Editing a minibinder against an archaeal TfoX domain protein

The starting design is a helical minibinder of 94 residues that lays its second helix across the target, a TfoX N-terminal domain-containing protein from Archaea. Every structure and binding outcome here is computed, and none has been measured.

Target: MEWKKALAELVELLAQRMKKVDCQFREMFGYPAYFINGNMFTGVHAEDIFLRLSTSDIQKIMKTHSQVTPFEPMPGRAMSGYVVIPKTVHMNDKAFAEWLGRSIEYVSSLPPKQKKR

Starting design: SSGEEIEEIIEEIEELMEEIEELLEELEELLKTLKNKKEVEKFMIQYVYLMMMFDKAQDEEEENPEKRAAILRGMVGELRSMRAALKEILREIQ

The predicted pose of the binder on its target:
């Protein structure tokens, strides 16, 4: 297991897309993460953009984009409900905007968290 | 009741995560000179993983509250172990 800085080009790419989203931002040791009502939905982990989706939408994105993979923030420890968004998706503005929109809709439907942090 | 126990566990996780974050931030500032750099970096990755686990575990998508409770209890043990290790690293530097 090796720690790597978040890839700067992905950090900038995601930050640009988040400018129009009413969300909260937190950076953990250089790893950006974005939240709606206290619920995390996207960010950059090392060299990966990760995205939270409903179970139904995970099935759909994996059928539609064969390079989408389960998210393993620690090797061997998959995080259910999250996928890694590959370059073939995040470099396609229309496709990425669609899946980001589905993520935002899903996470906005979850109960708000009462966070002290 | 089990609901009250889970709330106490959630509060403990929140406190542990705050302490661990502060310890990691202090150690991150020292990373350039740390002989334990690789170990601290592993804890940074582990902290991020557990924060995501905690965030997700607090959602109501699980219909099995016993499974959720087991996940949260496991997180307490993992976080306590991390805190102890990080405090020892910091003491060795000071």
């Amino acid at each position: 297991m090796e720690w790597k800085k978040a890839l700067a080009e992905l950090v900038e790419l995601l930050a640009q897309r988040m400018k129009k989203v009413d969300c909260q931002f937190r950076e953990m040791f250089g790893y950006p993460a974005y939240f709606i009502n206290g619920n995390m939905f996207t960010g950059v982990h090392a060299e990966d953009i990760f995205l939270r989706l409903s179970t139904s939408d995970i099935q759909k994105i994996m059928k539609t984009h064969s390079q989408v993979t389960p998210f393993e923030p620690m090797p061997g420890r998959a995080m259910s409900g999250y996928v890694v968004i590959p370059k073939t998706v995040h470099m396609n503005d229309k496709a990425f905007a669609e899946w980001l929109g589905r993520s935002i809709e899903y996470v906005s439907s979850l109960p708000p968290k009462q966070k002290k942090r | 009741s089990s609901g009250e126990e889970i709330e106490e566990i959630i509060e403990e996780i929140e406190e542990l995560m705050e302490e661990i974050e502060e310890l990691l931030e202090e150690l991150e500032e020292l990373l350039k000179t740390l002989k334990n750099k690789k170990e601290v970096e592993k804890f940074m990755i582990q902290y991020v993983y557990l924060m995501m686990m905690f965030d997700k575990a607090q959602d109501e998508e699980e219909e099995n509250p016993e499974k959720r409770a087991a996940i949260l209890r496991g997180m307490v043990g993992e976080l306590r172990s991390m805190r102890a290790a990080l405090k020892e690293i910091l003491r060795e530097i000071q």

One end of binder helix 2 meets target M1 and W3. In the middle, binder V48, Y49, M51 and M52 rest on a surface rich in methionines and aromatic rings, and further along, binder D55 and D59 form salt bridges with target R52 and K113. Helix 1 reaches target R26 and F29, and helix 3 reaches target R77. Each mutant is made from the current lead, the best design so far, and compared with it.

What happens with V48->A in the middle of helix 2? Prediction: the edit is expected to reduce affinity. Valine rests against target M28 and Y31, whereas alanine makes no lasting contact. Removing two methyl groups probably leaves this hydrophobic spot underfilled.

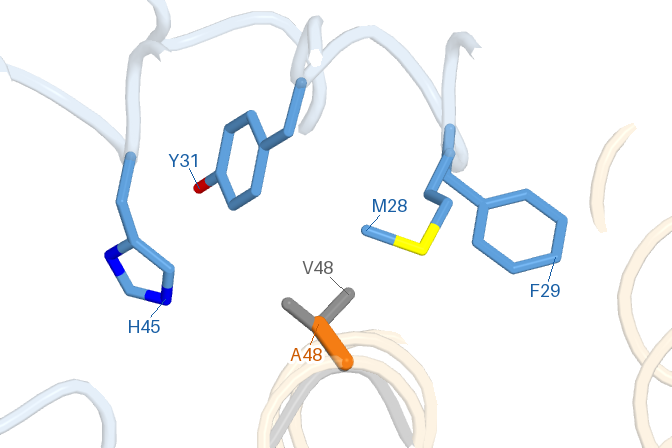
V48->A near target M28 and Y31, with the old side chain gray, the new one orange and target residues blue. Dashes in these pictures mark polar contacts in a single prediction; the text counts only contacts that most of the models share.

How do Y49->W and M52->L fare together? Prediction: the predicted effect is negative. Tryptophan keeps tyrosine's contacts with target P73, M74 and R77 but loses M79. Leucine gains target P73 while giving up F50 and Y82. Both replacements are hydrophobic, so shape is the likely problem, though neither can be singled out.

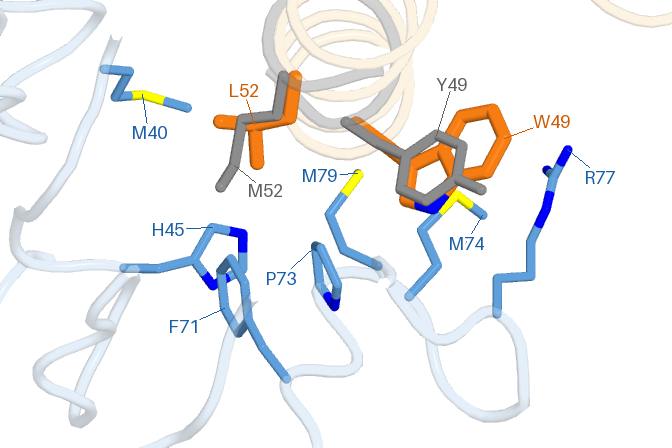
Y49->W and M52->L among target M40, F71, P73, M74, R77 and M79.

What about Q58->R, late in helix 2? Prediction: expected affinity is about the same. Arginine lies against target K113 as glutamine does, and its charge finds no salt-bridge partner. The edit is not kept.

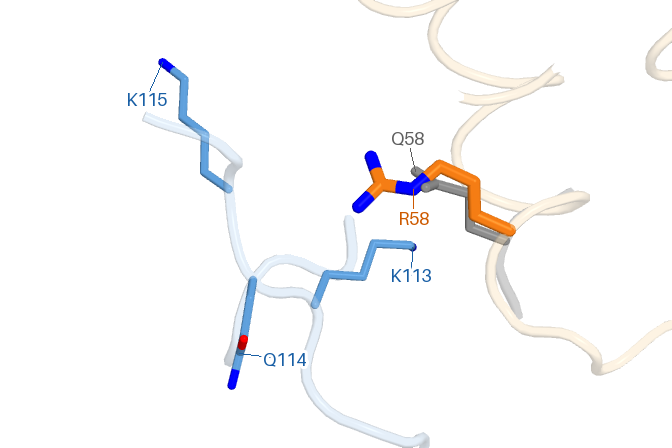
Q58->R beside target K113, Q114 and K115.

What does the charge reversal K56->E do? Prediction: the predicted effect is neutral. Lysine hydrogen-bonds to target S80, while glutamate touches target M79 and bonds to the backbone of G81. One loop contact seems to substitute for another, and the current lead keeps its lysine.

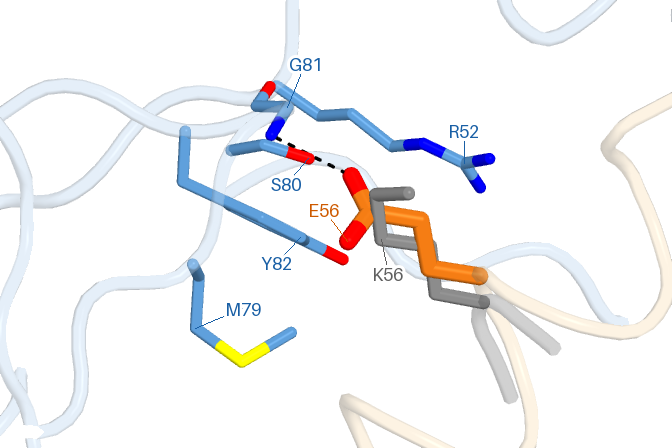
K56->E beside target M79, S80 and G81.

What follows from E41->D with Y49->V? Prediction: this mutant is expected to reduce affinity sharply. In the current lead, binder E41 touches target W3, and binder Y49 lies along target P73, M74, R77 and M79. With both side chains shortened, the binder cannot be placed reliably, so there are no new contacts to interpret.

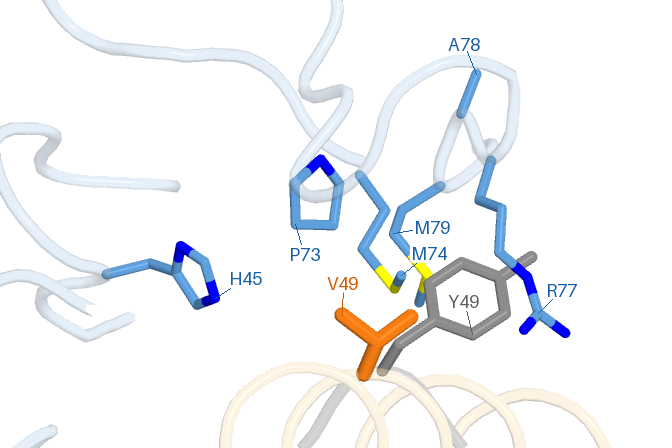
Y49->V with target P73, M74, R77 and M79.

How does E25->F in helix 1 combine with M53->I in helix 2? Prediction: the pair has a negative predicted effect. Phenylalanine settles against target F29, which glutamate only grazes, and isoleucine keeps methionine's contact with target M79. Elsewhere, binder M52 loses target Y82 and binder D55 loses its hydrogen bond to target M40. The contacts give no clear cause.

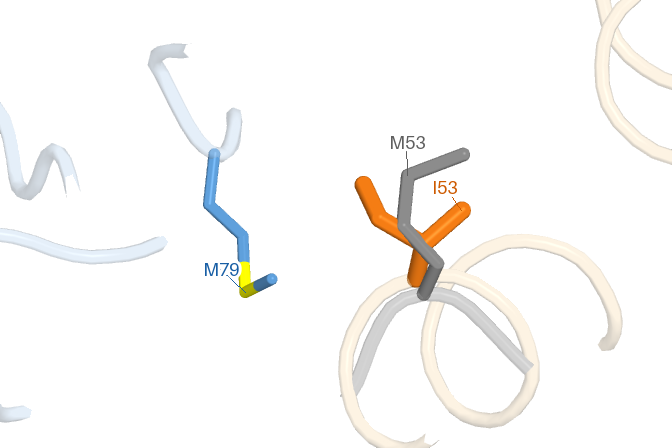
M53->I beside target M79.

And E25->L alone? Prediction: affinity is expected to stay roughly level. Leucine also makes fuller contact with target F29 than glutamate does, but extra hydrophobic contact here apparently adds little. The starting design remains the current lead.

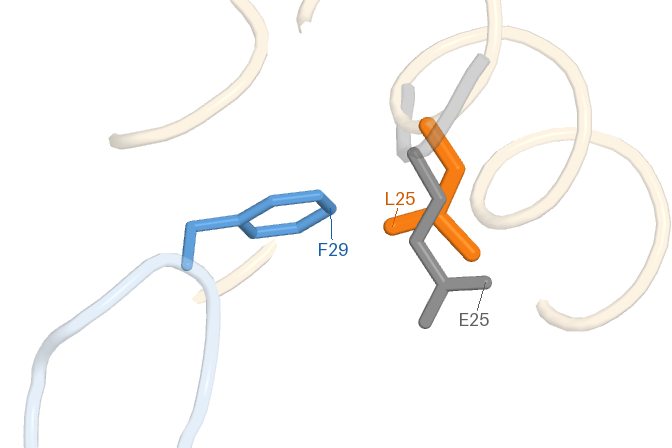
E25->L beside target F29.

What comes of I45->Y, early in helix 2? Prediction: the edit is expected to enhance affinity, and this mutant becomes the current lead. Isoleucine touches only target M1 and W3. Tyrosine keeps both, adds target E2, Y31 and H45, and hydrogen-bonds to the backbone of E2 and K4. Binder E41 also gains a bond to the backbone of target W3. A large ring with a polar tip seems well suited to a site offering both aromatic neighbours and exposed backbone.

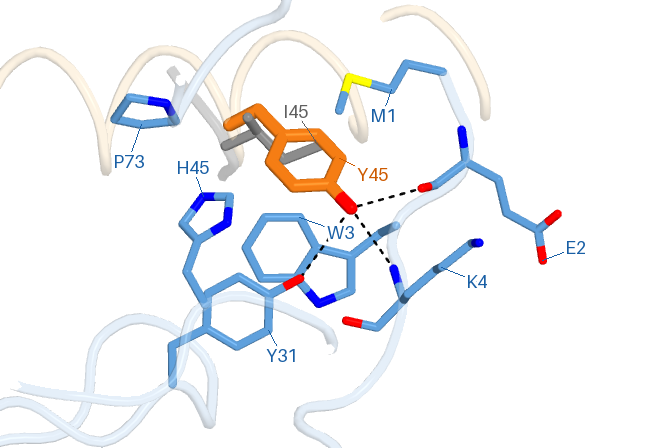
I45->Y among target M1, E2, W3, K4, Y31 and H45.

With binder Y45 in place, what do Q46->F and K56->Q do? Prediction: the predicted effect is strongly negative. Phenylalanine touches target M74, as the original glutamine does. At position 56, glutamine retains target M79 and a hydrogen bond to S80 but lacks lysine's packing against S80 and Y82. Binder M52 and M53 lose target Y82 and M79, respectively. A looser fit there may contribute, but the two edits cannot be separated.

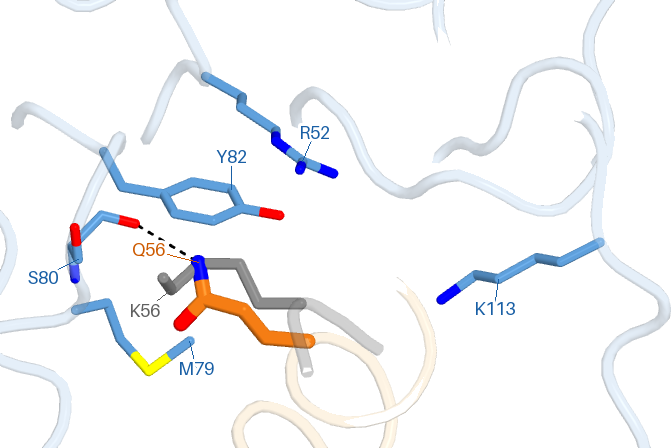
K56->Q near target M79, S80 and Y82.

What if E41->R is paired with M51->W? Prediction: the pair is expected to reduce affinity greatly. Arginine stays against target E2 and W3 but lacks glutamate's hydrogen bond to the W3 backbone. Tryptophan keeps methionine's contacts with target R26, M28 and F35 and adds M40, which binder D55 stops packing against. The missing bond, crowding by the larger ring, or both could be responsible.

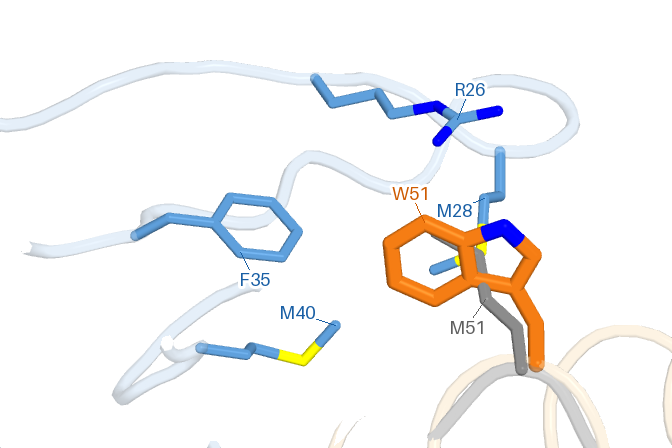
M51->W among target R26, M28, F35 and M40.

How does Y45->K compare? Prediction: the predicted effect is large and negative. Lysine reaches only target M1 and W3, losing tyrosine's contacts with target E2, Y31 and H45 and its backbone hydrogen bonds. Binder E41 loses its bond to target W3 too. A long, flexible chain apparently cannot stand in for the ring and hydroxyl.

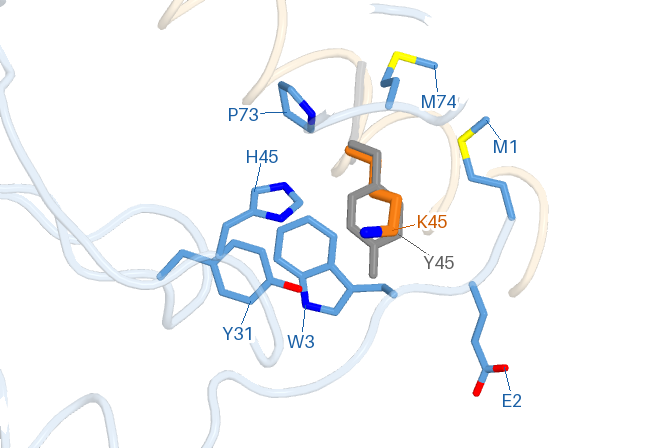
Y45->K among target M1, W3, Y31 and H45.

What results from E41->K with M53->V? Prediction: together they are expected to reduce affinity. Lysine still touches target W3 but gives up E2 and the hydrogen bond to the W3 backbone. Valine, like methionine, meets target M79. The clearer contact loss is at binder position 41, although the smaller valine may also matter.

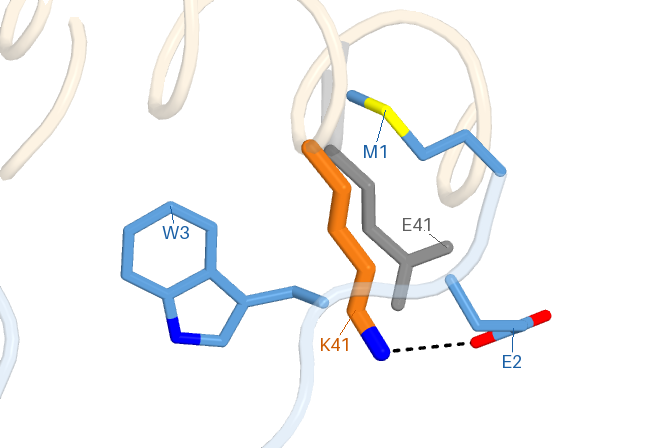
E41->K beside target M1, E2 and W3.

Where do M44->K and Q58->E take the design? Prediction: their predicted effect is negative. Lysine keeps methionine's neighbours, target W3 and F29, but puts a charge beside rings that probably prefer a nonpolar partner. Glutamate only brushes target K113, less than glutamine does, despite the opposite charges. Either edit could carry the cost.

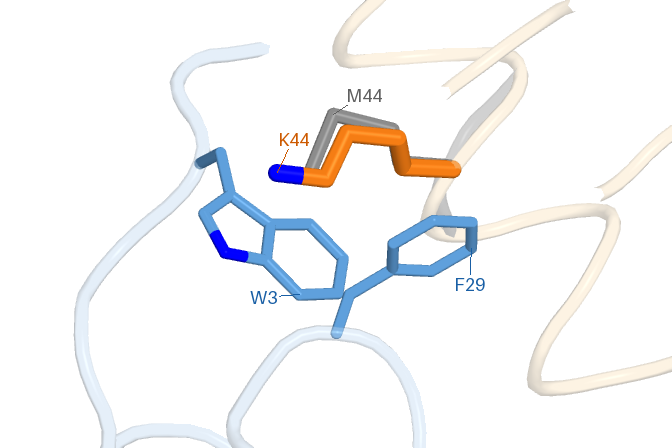
M44->K beside target W3 and F29.

What does Y49->V do by itself? Prediction: it is expected to reduce affinity. Valine keeps target P73 and M74 and picks up H45, but no longer reaches R77 or M79. This single edit suggests that tyrosine's length and flat face help it span the target loop.

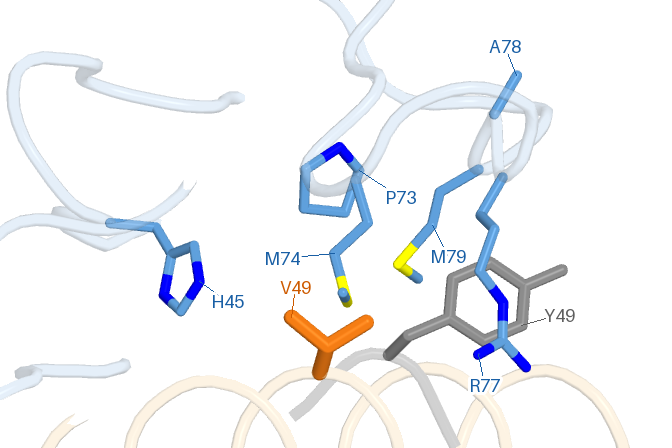
Y49->V near target H45, P73, M74, R77 and M79.

What happens with D55->V and D59->N, at the far end of helix 2? Prediction: the predicted effect is positive, and both edits join the current lead. Binder D55 contacts target M40 and forms a salt bridge with K113, whereas valine rests on target F35. Binder D59 pairs with target R52, whereas asparagine hydrogen-bonds to the backbone of target G38 and touches K113. Charged groups pay a price for shedding water, so nonpolar packing and a neutral hydrogen bond may be worth more here than those bridges. The credit belongs to the pair.

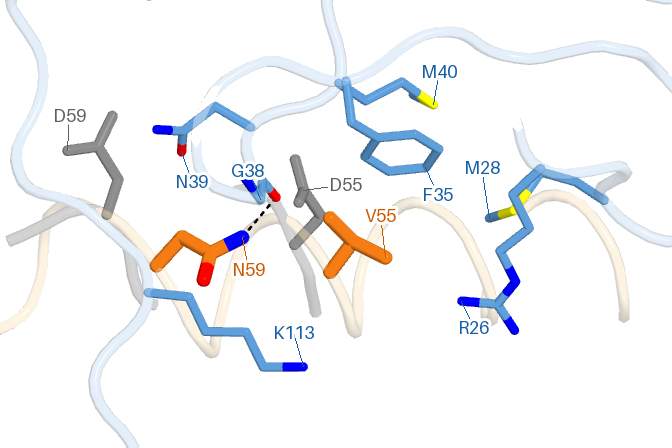
D55->V and D59->N near target F35, G38, M40 and K113.

How do E15->D in helix 1 and Y49->V fare on this background? Prediction: the mutant is expected to reduce affinity steeply. Neither acid at binder position 15 makes lasting contact with the target. Tyrosine spans target P73, R77 and M79, while valine meets only P73 and M74. That resembles the loss seen with Y49->V alone, though aspartate, a poorer helix former than glutamate, may add to it.

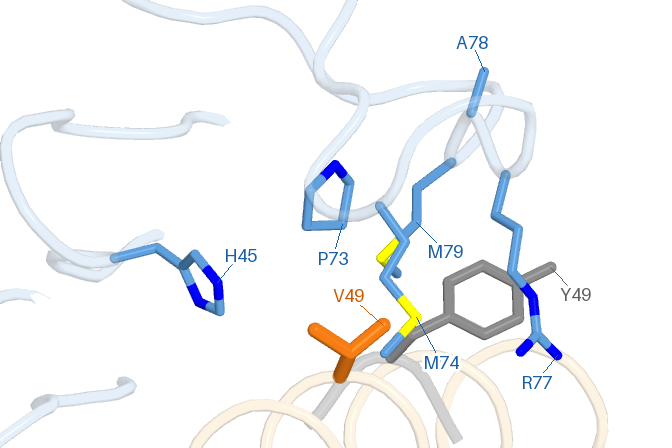
Y49->V beside target P73, M74, R77 and M79.

The best design overall carries I45->Y, D55->V and D59->N. Its interface is modelled with confidence, and its predicted binding is far better than that of the start.

Final design: SSGEEIEEIIEEIEELMEEIEELLEELEELLKTLKNKKEVEKFMYQYVYLMMMFVKAQNEEEENPEKRAAILRGMVGELRSMRAALKEILREIQ

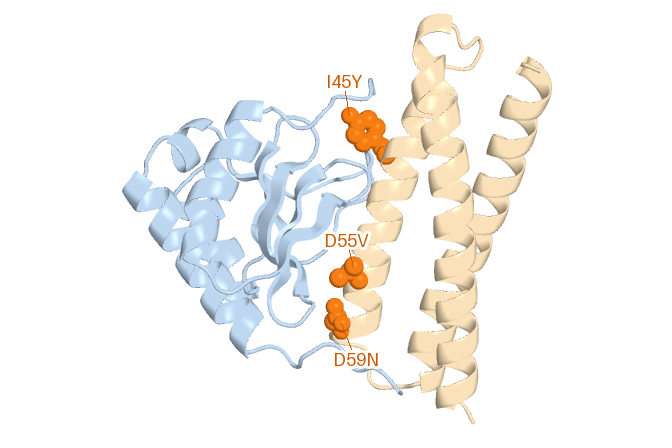
The final complex, with the target pale blue, the binder pale orange and the side chains from I45->Y, D55->V and D59->N as orange spheres.

The predictions favor a binder whose second helix carries the interface. They favor tyrosine at binder position 45, among target W3, Y31 and H45 and within hydrogen-bonding reach of the target's N-terminal backbone. Binder position 48 does better with valine's hydrophobic bulk, and position 49 with a tyrosine that reaches target R77 and M79. At binder positions 55 and 59, a small hydrophobic residue paired with a neutral amide is preferred to two aspartates. On the weaker evidence of paired edits, the predictions also favor keeping binder E41 and the flexible methionines at 44, 51, 52 and 53. The single edits at binder positions 25, 56 and 58 make little predicted difference. The changes to avoid in the binder are shrinking 48 or 49, replacing the ring at 45 with lysine and, less certainly, putting positive charge at 41 or 44 or a bulky ring at 46 or 51.